Q: The target is SsrA-binding protein from Pelotomaculum thermopropionicum: MAVKVVTENRRARHEYHILETFEAGLALRGTEVKSLRAGKASLQDSFARVENGELLLYNMHISPYEQGNQFNHEPKRTRRLLMHKYEILRLMGKTREKGLALIPLKVYFKNGLAKIELALAKGKKIYDRREDIASRDARREIDRAIKERMRLH

The starting minibinder has 69 residues: DDEDIMTKFEDLEDLLQALQDGDGDREELIEQFFDTATEAFEAMQENGASQDFYDFLENAMEAFEEIVQ

A model of the two together, with the target as the first chain:
């Protein structure tokens, strides 16, 4: 059966080292399902946490359904991810380590059911991101400009 | 309790996969889906399940209808 990906969290792979991935169920309201099938969702800035034995997904945006009047959903409501209890407890233990987070990578339909690929991830250091190729090239250009100016005097 | 519900959800997902793939006896799979969905609903009632479990069961029922139609 083909998996139909709705959207991906591209920024997550850039900002985190992905250590493990998991599949979780995503229980949705009828209007949310319709918007998700239309691709009107975003995982930007979303994250999950284990709280009181539950796996909760924060900040996932699912746009209101155009034909859903006053019975529409809240776009960024906190949603429960469905996973076996032993897996939730395992994730709780792993996220006690400093610098580890649960980050959704993609949302997709599998046999008509919404699923989340969730990552146990470690944030990349801010300094490492600032030393990308562009930053190094800018520093070299400044150094060249300074040396050139010194040479003229 | 919640684990019983999750096990029934897993069974429903397996049945959806089998129906989608055309694997096995279609009429038997349909009957098993309804039986399993009923058992999941009963387990949710007995355990005072949160709305998220009822929403997921409804999602599964809608997926079932799409697949068998």
């Amino acid at each position: 059966m083909a998996v139909k990906v709705v959207t991906e969290n591209r920024r997550a792979r850039h900002e985190y080292h992905i250590l493990e991935t998991f599949e979780a169920g995503l229980a949705l309201r009828g209007t949310e399902v319709k918007s998700l099938r239309a691709g009107k969702a975003s995982l930007q800035d979303s994250f999950a946490r284990v709280e009181n034995g539950e796996l909760l997904l924060y900040n996932m945006h699912i746009s209101p359904y155009e034909q859903g009047n006053q019975f529409n959903h809240e776009p960024k409501r906190t949603r429960r991810l469905l996973m076996h209890k032993y897996e939730i407890l395992r994730l709780m233990g792993k996220t006690r380590e400093k610098g580890l987070a649960l980050i959704p990578l993609k949302v997709y339909f599998k046999n008509g059911l919404a699923k989340i690929e969730l990552a146990l991830a470690k944030g990349k250091k801010i300094y490492d991101r600032r030393e990308d190729i562009a930053s190094r090239d800018a520093r070299r250009e400044i150094d060249r400009a300074i040396k050139e100016r010194m040479r003229l005097h | 309790d919640d684990e019983d519900i999750m096990t029934k959800f897993e069974d429903l997902e397996d049945l959806l996969q089998a129906l989608q793939d055309g694997d096995g006896d279609r009429e038997e799979l349909i009957e098993q889906f309804f039986d399993t969905a009923t058992e999941a609903f009963e387990a949710m009632q007995e355990n005072g399940a949160s709305q998220d479990f009822y929403d997921f069961l409804e999602n599964a029922m809608e997926a079932f209808e799409e697949i068998v139609q």

Where do they meet?

A: Binder helices 1 and 3 cover target A27, L82 and L113, a hydrophobic patch bordered by R29, R80, H84 and K115. Every structure, gain, loss and neutral effect here is computed rather than measured. Each design modifies the best so far, called the parent sequence.

Q: What affinity change is expected for E13K in helix 1?

A: A large predicted decrease. Binder E13 rests against target L113 and forms a salt bridge with K115, whereas the lysine design cannot be placed reliably. Replacing attraction with repulsion is the likely cause.

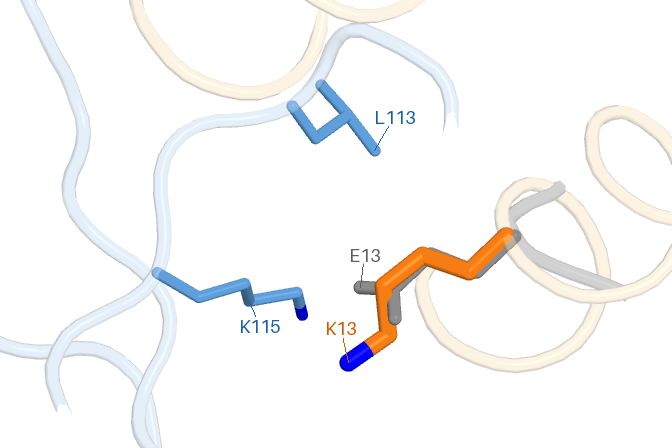
E13K overlaid on the parent pose near target L113 and K115, with the old side chain gray, the new orange and target residues blue. These views use one predicted model apiece and draw its polar contacts as dashes; some don't hold up in repeat predictions, and the text doesn't count them.

Q: Is D55Y in helix 3 likely to strengthen binding?

A: No, it probably weakens it. Aspartate only grazes target A27, L28 and R29, while tyrosine packs against them and hydrogen-bonds to R29. Negative charge near that arginine may be worth more than the added contact.

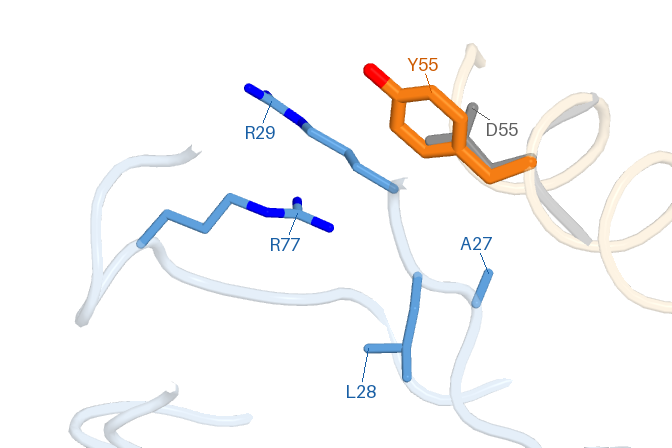
D55Y beside target A27, L28, R29 and R77.

Q: After F53Q in helix 3, does predicted binding go down?

A: Yes, steeply. Phenylalanine lies against target R80 and L82, which glutamine hardly reaches, and binder F56 also loses target A27. A polar amide seems a poor substitute for the ring's broad hydrophobic surface.

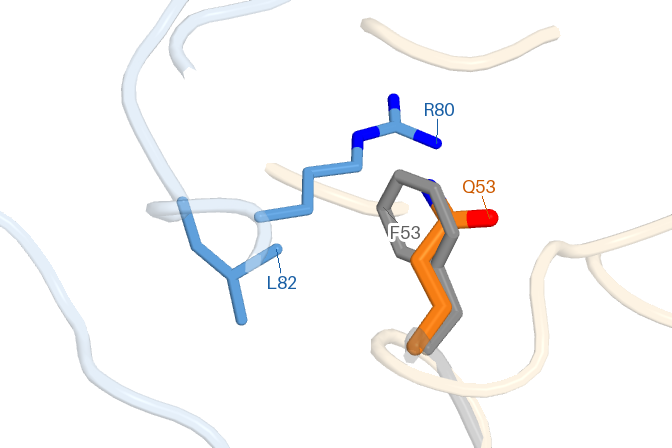
F53Q beside target R80 and L82.

Q: Compare E10D, in helix 1, with the parent sequence: which should bind more tightly?

A: The E10D design, by prediction, so it becomes the parent sequence. Both acids touch and hydrogen-bond to target H84, but binder M6 now meets that histidine too. The shorter side chain may allow a snugger fit.

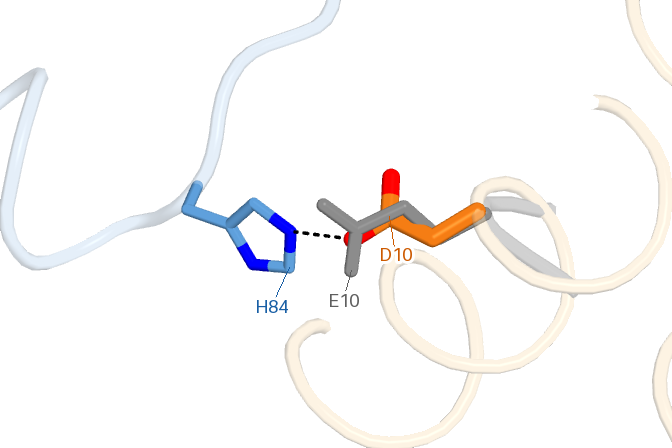
E10D beside target H84.

Q: Does F56Y in helix 3 raise, lower or preserve binding?

A: It raises predicted binding and is carried forward. The ring still covers target G25, L26, A27, L82 and L113, and tyrosine adds a hydrogen bond to K115. That plausibly explains the gain: a hydroxyl finds a partner without sacrificing packing. Binder Q20 and I67 also pick up target N111, while binder Q17 loses target M1.

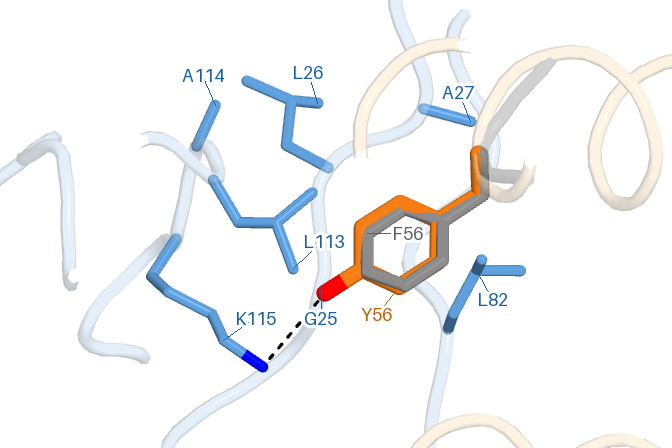
F56Y among target G25, L26, A27, L82, L113 and K115.

Q: What should E3D, early in helix 1, do to affinity?

A: Nothing to speak of is predicted, so the parent sequence stays. Aspartate keeps the hydrogen bonds to target H84 and the K85 backbone, and losing glutamate's packing against H84 apparently costs little.

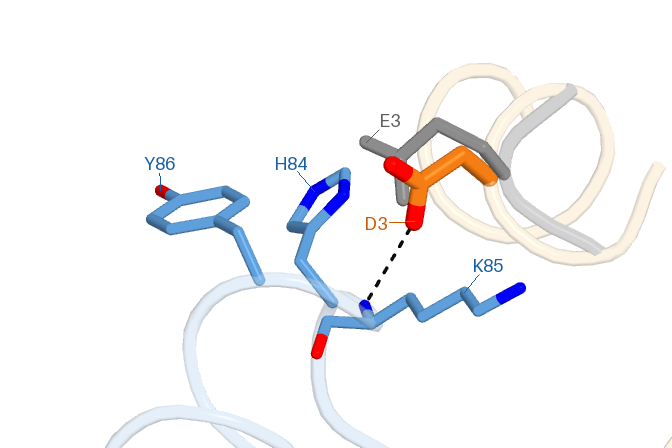
E3D beside target H84, K85 and Y86.

Q: Are D2L, E3D and Q17E together, all in helix 1, likely to strengthen binding?

A: Yes, a gain is predicted, and all three enter the parent sequence. Binder position 2 gives up its salt bridge to target R80, while position 3 keeps its contacts with target H84 and K85. Binder position 17 loses its hydrogen bond to target N111 but stays against it and reaches M1. Binder L16 loses target L113.

These contacts don't readily explain the gain. Since E3D alone looks neutral, the other swaps or the combination may be responsible.

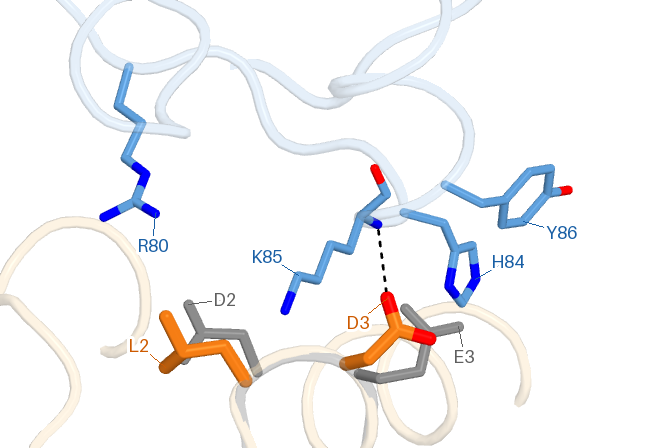
E3D and D2L beside target R80, H84, K85 and Y86.

Q: Does binding drop after T7D in helix 1?

A: No, predicted binding stays level, and the swap is not kept. Either residue merely brushes target H84. Binder D3 gains packing against target K85, while binder I67 loses target N111.

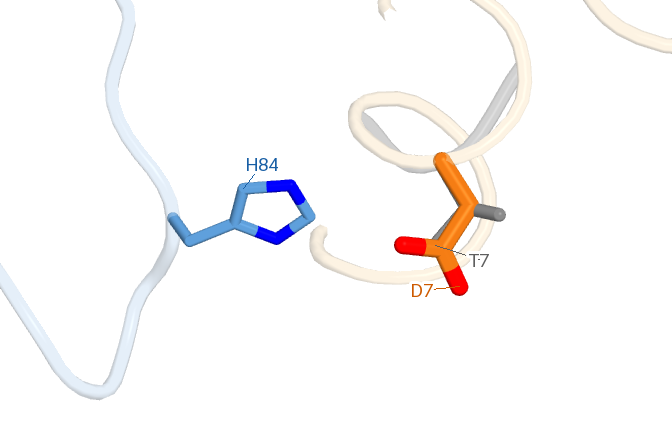
T7D beside target H84.

Q: Which binds more tightly, the parent sequence or a design with M6N, E13V and A63I?

A: The parent sequence, by a wide predicted margin. There, binder M6 sits against target L82, M83 and H84, binder E13 pairs with target K115, and binder A63, in helix 3, meets target G112. The new design has no dependable pose. Lost hydrophobic packing, lost charge and added bulk could each contribute.

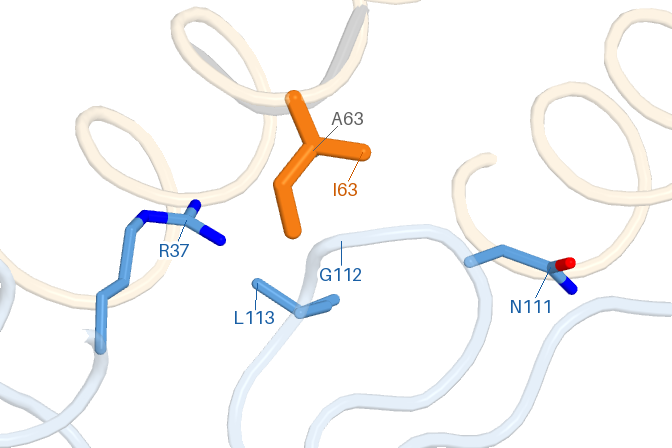
A63I overlaid on the parent pose near target R37, N111, G112 and L113.

Q: Does D52G in helix 3 raise, lower or preserve binding?

A: It lowers predicted binding. Aspartate leans on target R80, which glycine scarcely contacts, although binder D55 gains a salt bridge to target R29. Removing the side chain may cost both packing and helix stability.

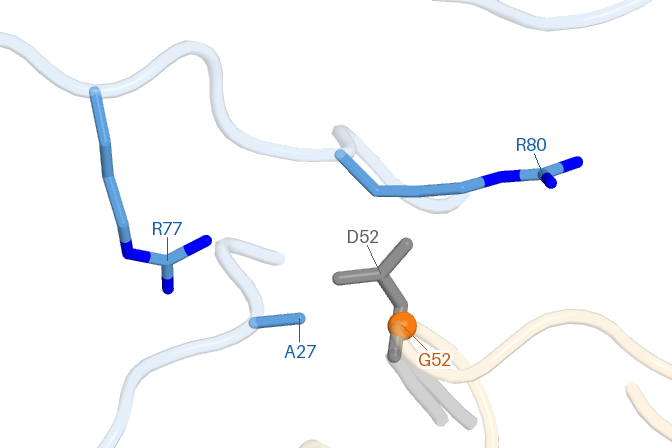
D52G beside target A27, R77 and R80.

Q: What affinity change is expected from D3S, D55G and A63M together?

A: A large computed decrease. Serine drops binder D3's hydrogen bonds to target H84 and K85, glycine removes the acid near target R29, and methionine retains alanine's contact with target G112. Binder Q20 and I67 also lose target N111, and Q20 leaves target A2. No single swap can be blamed.

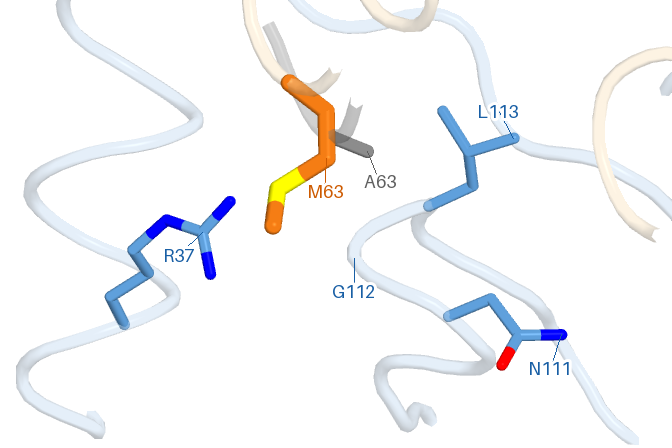
A63M beside target R37, N111, G112 and L113.

Q: Is combining D10N, A60R and A63V likely to strengthen binding?

A: No, it is predicted to weaken it greatly. The binder sits differently: its position 10 leaves target H84, and its position 63 leaves target G112. Binder A60, in helix 3, rests on target L113, whereas the arginine lies near target R29. Repulsion may contribute, though these swaps are not separated.

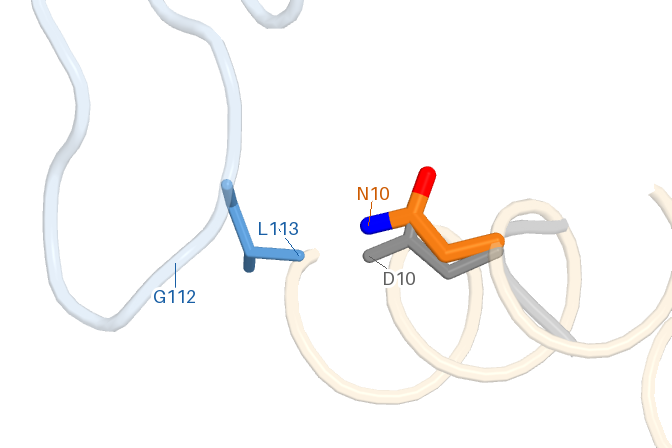
D10N near target G112 and L113, with the parent binder overlaid on the new pose.

Q: After D21F in helix 1, does binding go down?

A: Yes, the prediction is a decline. Aspartate's hydrogen bond to the target M1 backbone gives way to ring packing against A2. Binder L16 regains target L113, but binder E17 loses target M1, and binder Q20 and I67 lose target N111. The hydrogen bond may help seat this edge.

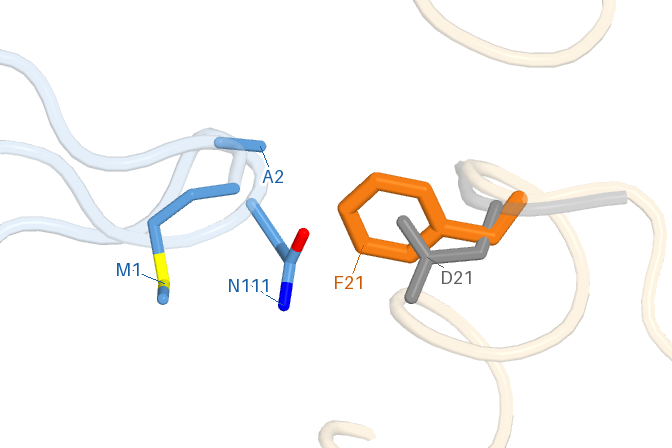
D21F beside target M1, A2 and N111.

Q: Compare M6F, E13V and L16N, together in helix 1, with the parent sequence: which binds more tightly?

A: The parent sequence is predicted to be far tighter. The new design finds no convincing placement. It alters binder M6's fit against target L82, M83 and H84, removes the acid paired with target K115, and makes a lightly contacting leucine near target L113 polar. Their individual effects are unresolved.

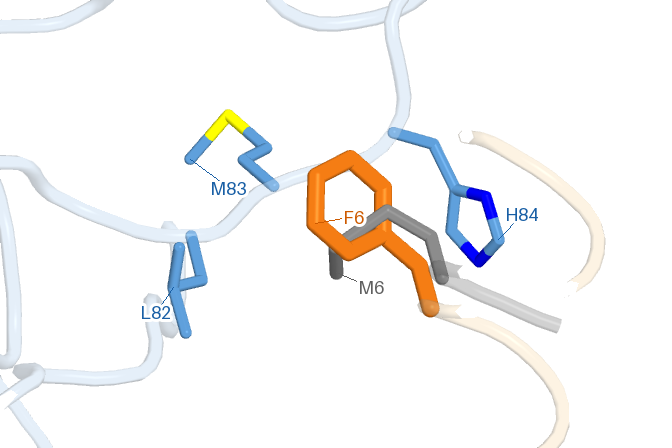
M6F beside target L82, M83 and H84.

Q: Does D52A raise, lower or preserve binding?

A: It preserves predicted binding, and the parent sequence stays. Alanine still rests against target R80, though binder I67 loses target N111. Taken with D52G, this suggests that a small, helix-friendly side chain suffices here, even without charge.

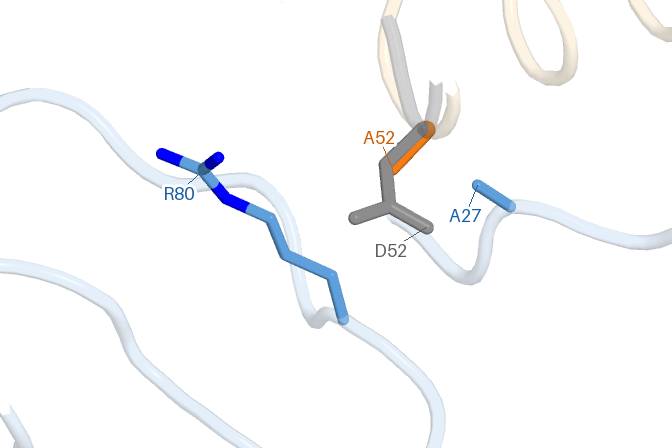
D52A near target A27 and R80, with the parent binder overlaid on the new pose.

Q: What is the expected affinity change for D55K?

A: A large predicted decrease. Aspartate only skims target A27, L28 and R29, yet lysine leaves the binder without a reliable pose. Alongside D55Y, this suggests that removing the negative charge near R29 hurts, and reversing it hurts more.

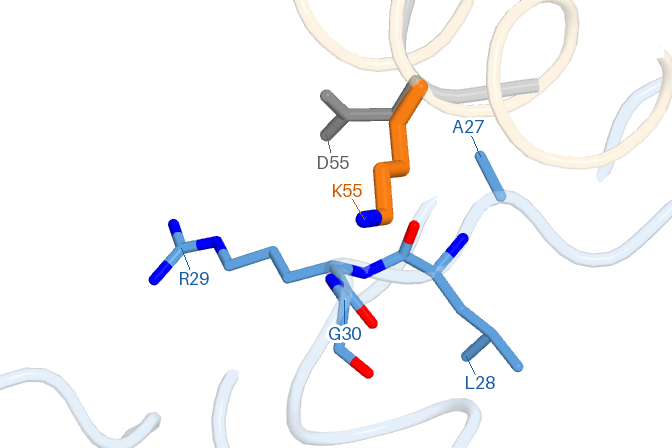
D55K overlaid on the parent pose near target A27, L28, R29 and G30.

Q: Which design is best overall?

A: The one carrying D2L, E3D, E10D, Q17E and F56Y: DLDDIMTKFDDLEDLLEALQDGDGDREELIEQFFDTATEAFEAMQENGASQDFYDYLENAMEAFEEIVQ

It is predicted to bind far better than the start, with a confidently modelled interface.

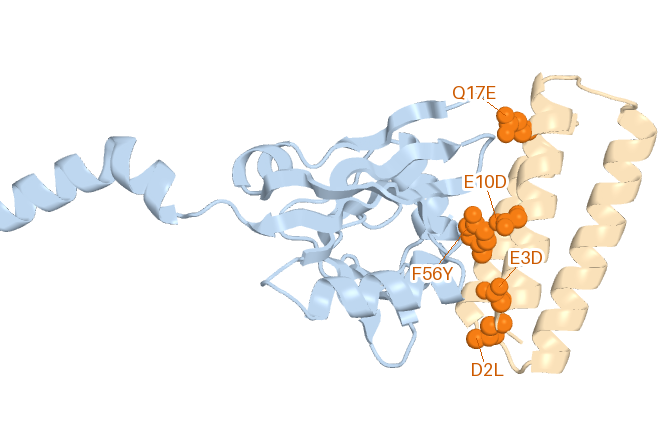
The final complex, with the target pale blue, the binder pale orange and side chains changed from the start as orange spheres.

Q: What does this target want from a binder?

A: The predictions favor a hydrophobic core of binder M6, F9, F53 and Y56 around target L82, with a ring at 53 and a tyrosine at 56 that also reaches target K115. Around it they favor binder acids: D3 and a short D10 at target H84, E13 at target K115, D21 at the target M1 backbone, and D55 near target R29. Binder position 52 accepts aspartate or alanine.

They disfavor lysine at binder positions 13 and 55, aromatic replacements at 21 and 55, glutamine at 53 and glycine at 52. Keeping binder A60 and A63 small also looks prudent, although that evidence comes only from combined swaps.